# Editing a nanobody against a DUF4440 domain-containing protein

The target is a DUF4440 domain-containing protein from Chitinophagaceae.

Target sequence: MKGIFFISLFVMCSTHLFAQKEKNKIEATVVGFFNGLSLVNADTLKFYVTPDFHLLEDGQVWNMDTLLSKIMPMKNSKIERINTFKFIRTEQSGNMAWVSYNNSAEFRLGEKQQIMKWLESAVLIKRKGGWKIQLLHSTKLK

Starting nanobody, numbered sequentially rather than by an antibody scheme: QVQLVESGGGLVQVGGSLRLSCVVSGSIDIFGLVGWYRQAPGKRREMVADIYWDGLIIYAGSVKGRFTISRDNAKKTSYLQMNNVKPEDTGVYYCRLETGRPYWGQGTQVTVSS

Predicted starting complex, target first:
């Protein structure tokens, strides 16, 4: 009786730890993408997305080429960008996942700063080499 | 509470080597983005090297081939091996952990003397 009960508890605890580690990987993929955005690094951005990646931004549909054309002018800027995320929901079904989160960016130039905020969601696919973003939907907040 | 503590900074001669360490403490999983940044006087803080949770490594162009970032997850420690240092490498070096929000160390000074 006690041994059976102990085995059941151990199995449940291990399953929870595995699910938490996979959740962390999914969320870290979103963070890695936005770090690529902050660094204006095309290789990092391309690494974290699928080949058919789409971004829904400001009522428009952007592919990676469009995203790059919008951010590459900032590559040599002195503006610093730091993102902070608050994940609302992270769900996984097999090799698919979706997340929703608040994204806050602090832009700094010298002593001046501006904070911009978005409510976002992403769909991710697990591929060889890890999780990749297939769809990102961004809504700018006032 | 999370703390990042850098060590290994100091004075180094041009062409020399230095190894920086960053120990992460607290009840946080180091399973995230770990990086090294630097700030020279009068300049903005810039990325030096990042190592992602999945092993992707990115270097700034100015240090590629001279610096090596590594991570020991069991020790919650990241390292920056600085070889063939140049005067422009002088600055305060910060480690960063990104796990949904950024955490920063207080920095360690590196001074390259001619």
């Amino acid at each position: 009786m006690k041994g059976i009960f102990f085995i059941s508890l151990f199995v449940m605890c291990s399953t929870h730890l595995f699910a938490q580690k996979e959740k962390n990987k999914i969320e870290a993929t979103v963070v890695g993408f936005f770090n690529g955005l902050s660094l204006v690094n095309a290789d990092t951005l391309k690494f974290y997305v699928t080949p058919d990646f789409h971004l829904l931004e400001d009522g428009q549909v952007w592919n990676m080429d469009t995203l790059l054309s919008k951010i590459m002018p900032m590559k040599n800027s002195k503006i610093e960008r730091i993102n902070t995320f608050k994940f609302i929901r992270t769900e996984q079904s097999g090799n698919m996942a979706w997340v929703s989160y608040n994204n806050s960016a602090e832009f700094r130039l010298g002593e001046k700063q501006q904070i911009m905020k978005w409510l976002e969601s992403a769909v991710l696919i697990k591929r060889k080499g890890g999780w990749k973003i297939q769809l990102l939907h961004s809504t700018k907040l006032k | 509470q999370v703390q990042l503590v850098e060590s290994g900074g100091g004075l180094v001669q041009v062409g020399g080597s230095l190894r920086l360490s960053c120990v992460v403490s607290g009840s946080i999983d180091i399973f995230g983005l770990v990086g090294w940044y630097r700030q020279a006087p009068g300049k903005r803080r810039e990325m030096v090297a990042d190592i992602y949770w999945d092993g992707l490594i990115i270097y700034a162009g100015s240090v590629k081939g001279r610096f090596t970032i590594s991570r020991d997850n069991a020790k919650k420690t990241s390292y920056l091996q600085m070889n063939n240092v140049k005067p422009e490498d002088t600055g305060v070096y910060y480690c960063r952990l990104e796990t949904g929000r950024p955490y920063w160390g207080q920095g360690t000074q590196v001074t390259v003397s001619s």

Every structure and change in binding described here is a computed prediction, unconfirmed by measurement.

1. The first edit is G100→F in the nanobody's CDR3 loop, where the glycine only grazes target F85 and F87. Modelled in complex with the target, the variant seems a weaker binder than the starting design, which remains the baseline. No reliable pose emerges. The loop may need glycine's flexibility, or there may be no room for a ring.

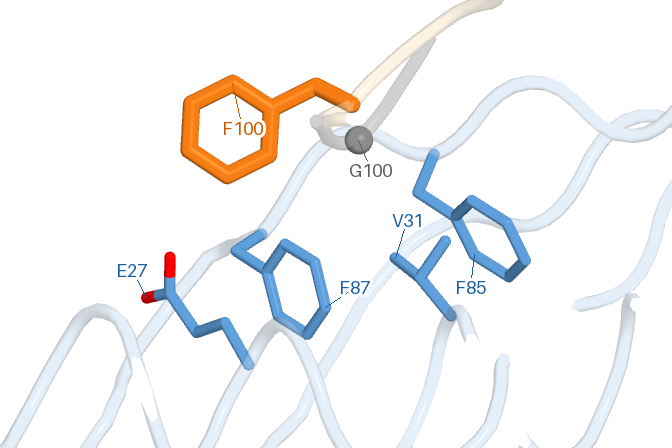
G100→F, with the old residue in gray, the new side chain in orange and target E27, V31, F85 and F87 in blue. Dashes in these pictures mark polar contacts in a single prediction; the description keeps to bonds found in a majority of the models.

2. R96→N replaces a CDR3 arginine that has no consistent contact with the target in the baseline. The predicted effect on binding is negative, and R96 stays. The variant cannot be placed with confidence, so the contacts do not explain the loss. The arginine may help to organize its loop.

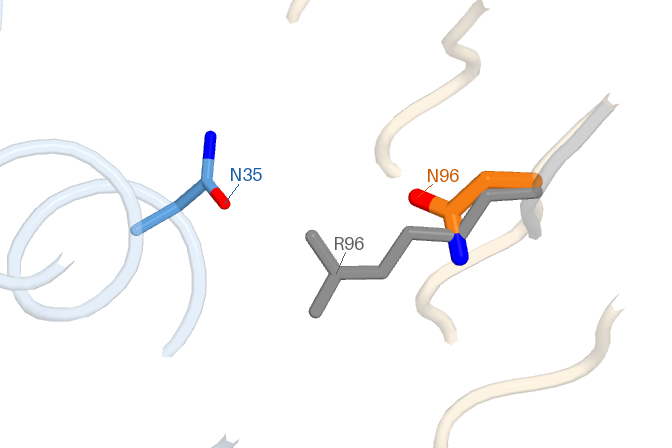
R96→N, laid onto the baseline's pose, beside target N35.

3. F31→D puts an acid in CDR1, in place of a phenylalanine with no settled partner on the target. Computed binding strength seems lower than for the baseline, and the edit is dropped. The model finds no dependable pose. With no specific contact lost, a cost from the added negative charge is only a guess.

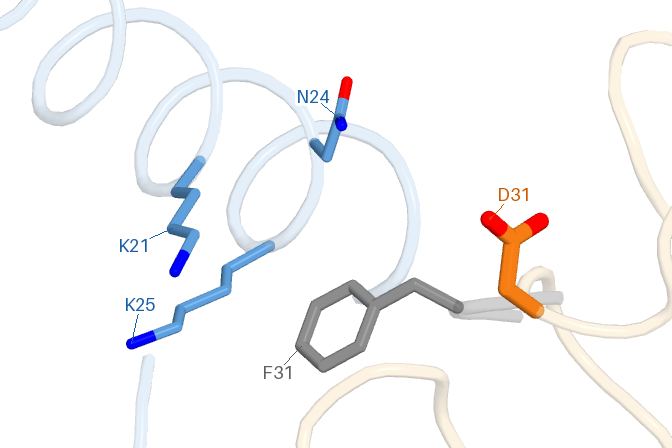
F31→D with target K21, N24 and K25.

4. L56→W enlarges a CDR2 leucine that rests against target F47 and Y48. With this edit, affinity is expected to decrease, so the leucine is kept. The complex no longer has a well-defined arrangement. Leucine already covers these two aromatic rings with a nonpolar surface, and a rigid tryptophan may be too large for the same space.

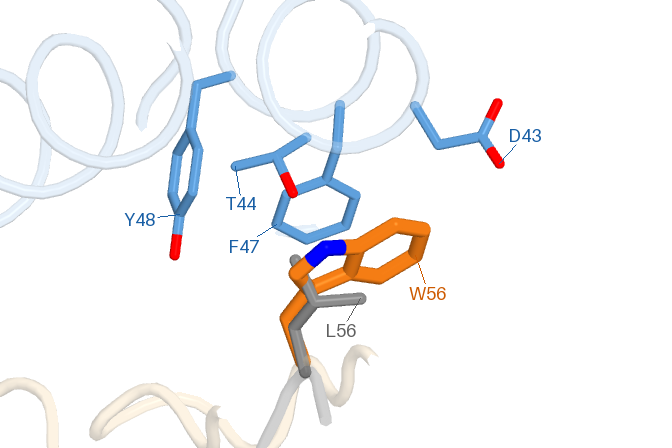
L56→W near target D43, T44, F47 and Y48.

5. E98→Q swaps a CDR3 glutamate, which lies against target V31, for its neutral amide counterpart. The variant behaves as a greatly improved binder in the prediction and becomes the baseline. Q98 keeps the V31 contact and adds a hydrogen bond to the backbone of target N83. The pose shifts too: binder Y52 now meets target N35, and framework R45 forms a salt bridge with target E80, although it also approaches the positive target R108. Glutamine can donate a hydrogen bond where a charged glutamate can only accept one, which plausibly lets the loop settle against the target's strand. Removing the charge may also make this position easier to bury.

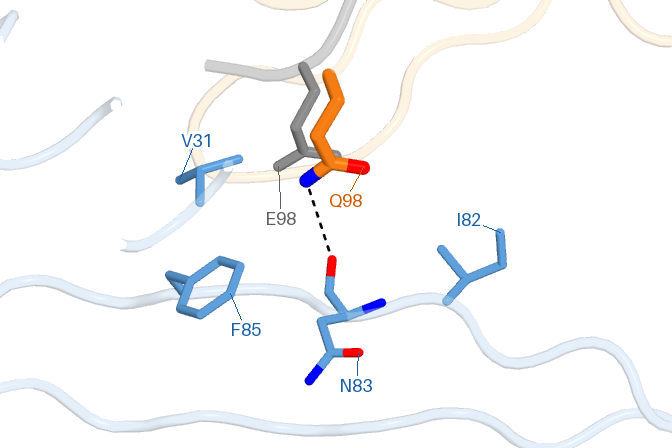
E98→Q with target V31, I82, N83 and F85.

6. W53→Y changes a CDR2 tryptophan that, in the new baseline, only brushes target K25. The modelled variant appears to be a stronger binder, and the baseline now carries both Q98 and Y53. The tyrosine lies against target K25, A28 and T29 and forms a hydrogen bond with T29. Its smaller ring probably fits this stretch of helix better, while its hydroxyl gives the threonine a polar partner.

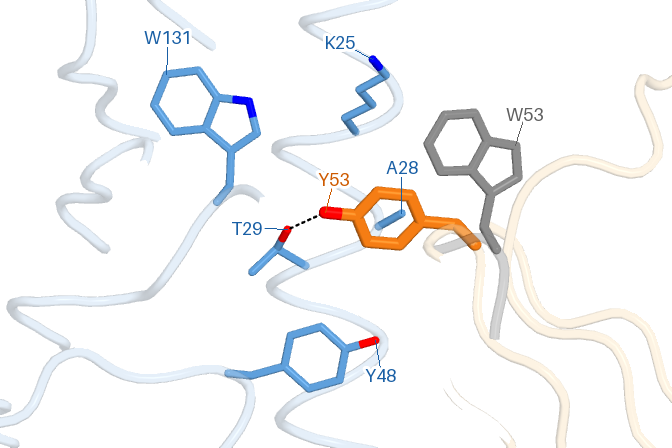
W53→Y among target K25, A28, T29, Y48 and W131.

7. F31→N returns to the CDR1 phenylalanine, which by now leans on target N24 and K25. The computed effect on binding is neutral, and the baseline is unchanged. Asparagine makes no lasting contact with the target. Since the ring's contacts disappear at no apparent cost, they probably contribute little.

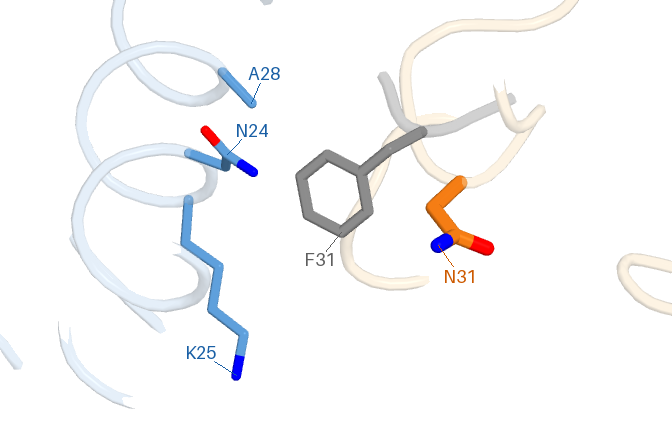
F31→N beside target N24, K25 and A28.

8. Q98→Y puts an aromatic ring in place of the glutamine that touches target V31 and bonds to the backbone of target N83. Predicted binding strength is far lower than for the baseline, so Q98 stays. Tyrosine still reaches V31, but the hydrogen bond is gone and the pose moves. Binder R45 loses its salt bridge with target E80, and binder F31 leaves target N24 and K25. Both glutamate and tyrosine touch V31 yet fare much worse than glutamine, which suggests that the well-placed amide is what counts.

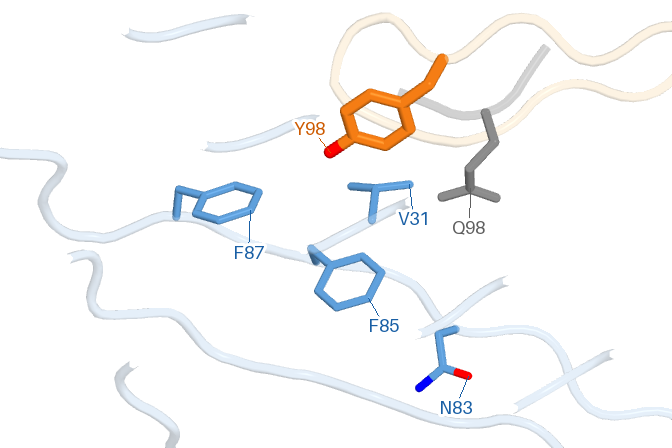
Q98→Y with target V31, N83, F85 and F87.

9. P102→M replaces a CDR3 proline that sits against target I82. Affinity is predicted to fall sharply, and the proline is retained. Methionine sits against I82 as well, so the contacts alone do not account for the drop. One possibility is that proline's ring holds the backbone in a useful shape that a flexible residue cannot maintain.

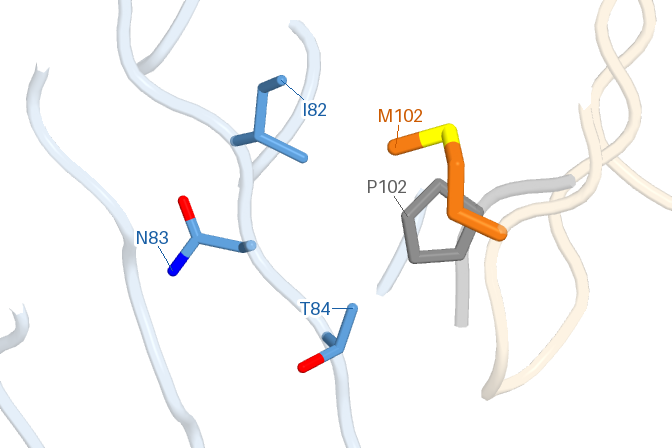
P102→M next to target I82, N83 and T84.

10. F31→V trades the ring lying against target N24 and K25 for a small, branched side chain. In the model, the variant behaves as a binder equivalent to the baseline, and it is not adopted. Valine has no persistent target contact. Its similarity in outcome to asparagine suggests that neither bulk nor hydrophobicity matters much here.

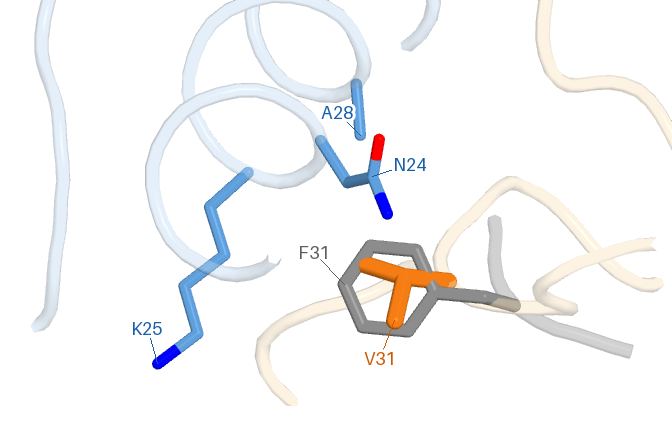
F31→V beside target N24, K25 and A28.

11. L33→V shortens a CDR1 leucine in contact with target N35. Modelled with the target, the variant seems no different as a binder, so L33 remains. Valine still reaches N35, while binder Q98 loses its contact with target V31. A smaller aliphatic residue appears sufficient at position 33, and the result fits the idea that touching V31 is not glutamine's main contribution.

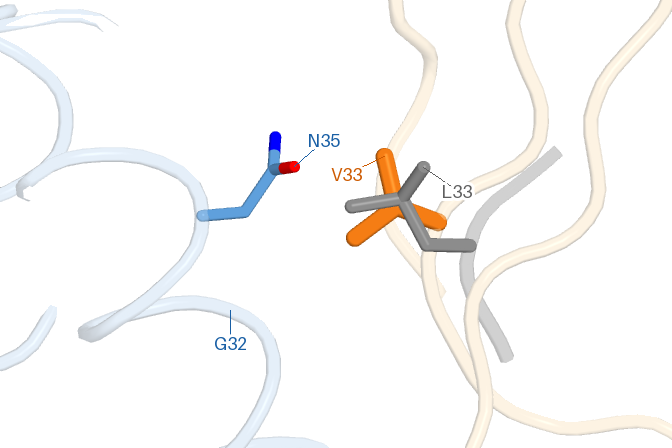
L33→V with target G32 and N35.

12. D50→V removes a CDR2 aspartate that forms a hydrogen bond with target N35. The predicted effect on binding is neutral, and the baseline keeps D50. Valine only skims N35, and binder W104 gains a contact with target I82. The hydrogen bond may be worth little once the cost of pulling aspartate out of water is paid, or the new contact may offset its loss.

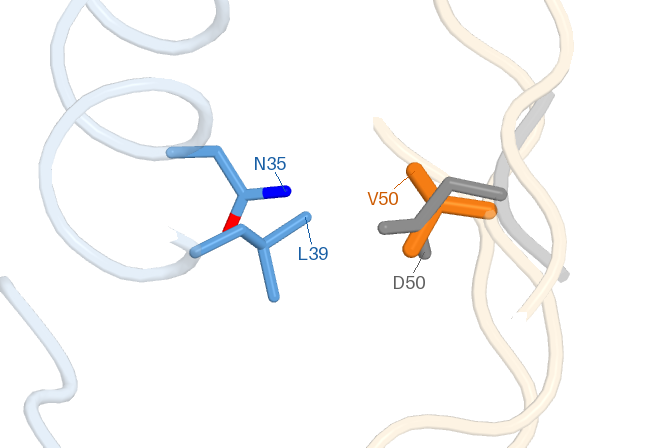
D50→V near target N35 and L39.

13. Y52→L replaces a CDR2 tyrosine that nestles among target G32, N35, T44 and Y48 and hydrogen-bonds to N35. Computed binding strength is far below that of the baseline, and the tyrosine stays. The variant has no trustworthy pose. Leucine offers neither a flat ring nor a hydroxyl, so it probably cannot fill the space over the target's small G32 while also satisfying the polar N35.

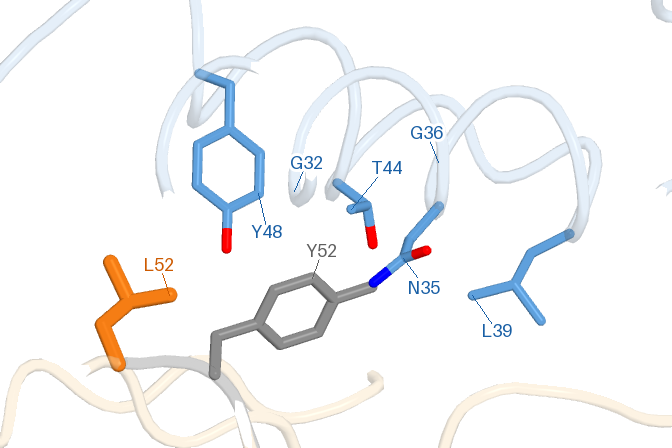
Y52→L among target G32, N35, G36, L39, T44 and Y48.

14. F31→L substitutes leucine for the phenylalanine beside target N24 and K25. Affinity is expected to stay put, and the baseline does not change. Leucine makes only a glancing contact with N24. As with asparagine and valine, an uncharged replacement gives up contact without a clear penalty, which points to a peripheral role for this position.

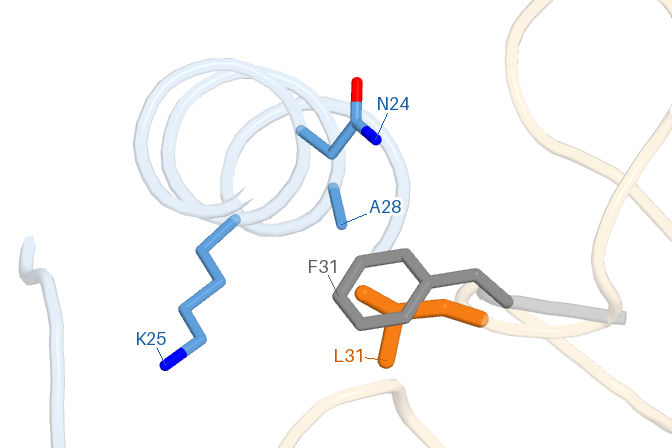
F31→L beside target N24, K25 and A28.

15. P102→D places an acid where the CDR3 proline meets target I82. The variant is predicted to be a severely compromised binder and is discarded. No convincing pose is found. A charge is a poor neighbor for isoleucine, but nonpolar methionine also does badly, so the loss of proline's shape is the likelier common cause.

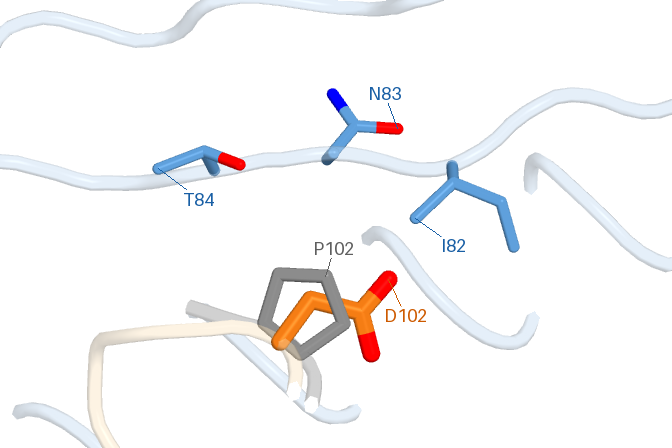
P102→D, laid onto the baseline's pose, with target I82, N83 and T84.

16. D54→E lengthens a CDR2 aspartate that touches target F47 and Y48 and hydrogen-bonds to Y48. The modelled variant seems to bind about as well as the baseline, which keeps D54. Glutamate preserves those interactions, but binder Y53 loses its packing and hydrogen bond with target T29, and binder F31 parts from target K25. Either acid appears able to serve Y48. The result also suggests that the T29 bond is not the whole reason Y53 helps.

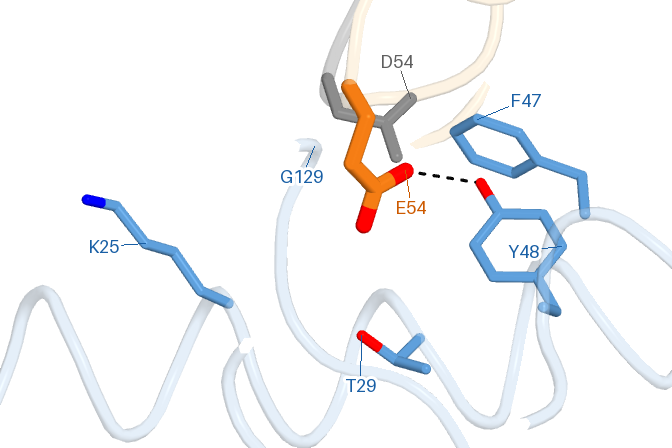
D54→E with target K25, T29, F47, Y48 and G129.

17. T99→Q puts a longer polar side chain in CDR3, where threonine scarcely reaches target V31. The effect on predicted binding is neutral, and the edit is not carried forward. Glutamine grazes target V31 and F87 without engaging either closely. This side chain probably lies too far from the surface for extra length to help.

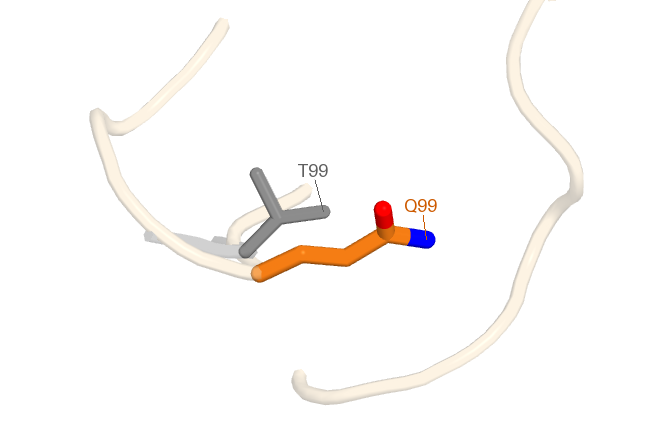
A close-up of T99→Q in the nanobody, with no target residue near enough to draw.

18. T99→V exchanges the hydroxyl of that same threonine, in faint contact with target V31, for a methyl group. Modelled binding strength seems level with the baseline, so T99 stays. Valine, like glutamine, only brushes target V31 and F87. With polar and nonpolar residues faring alike, the position appears to matter little.

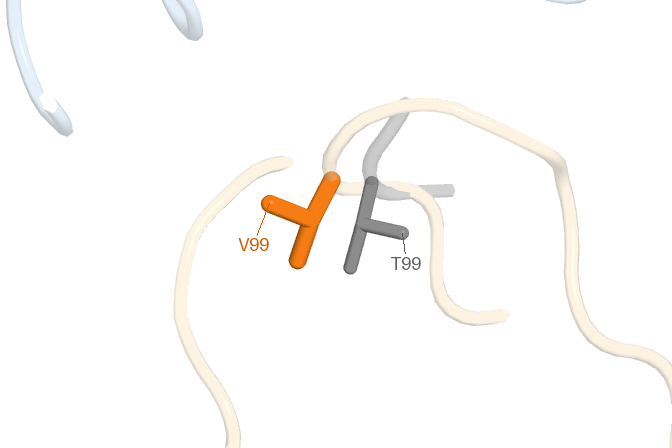
A close-up of T99→V in the nanobody, with no target residue near enough to draw.

The best design overall carries E98→Q and W53→Y. It is predicted to bind far better than the starting nanobody, and its interface is modelled with confidence.

Final sequence: QVQLVESGGGLVQVGGSLRLSCVVSGSIDIFGLVGWYRQAPGKRREMVADIYYDGLIIYAGSVKGRFTISRDNAKKTSYLQMNNVKPEDTGVYYCRLQTGRPYWGQGTQVTVSS

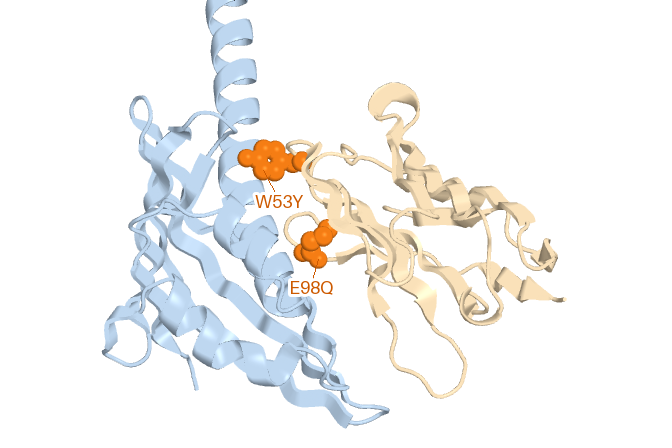
The final complex, with the target in pale blue, the nanobody in pale orange and its changed side chains, Y53 and Q98, as orange spheres.

On the target's helices, the predictions favor closely fitted side chains from CDR2. Binder position 52 wants a tyrosine that spans target G32, N35, T44 and Y48, and position 53 prefers tyrosine to tryptophan against target K25, A28 and T29. Beside target F47 and Y48, leucine is favored over tryptophan at binder position 56, while either acid serves at 54.

Along the target's strands, the predictions favor a CDR3 that pairs with the backbone and keeps its shape. That means glutamine at 98 to bond with target N83, proline at 102 against target I82, and glycine at 100, whose backbone bonds to that of target F85 in the final model. Binder R96, which ends up hydrogen-bonded to target N35, is also worth keeping. The salt bridge from binder R45 to target E80 accompanies the better pose, though no trial tests it directly.

The predictions leave some freedom at binder positions 33, 50 and 99, and for uncharged residues at 31, but none of those edits brings a gain. They argue against large rings at 56, 98 and 100, against giving up Y52 or P102, and, at least in the starting design, against aspartate at 31.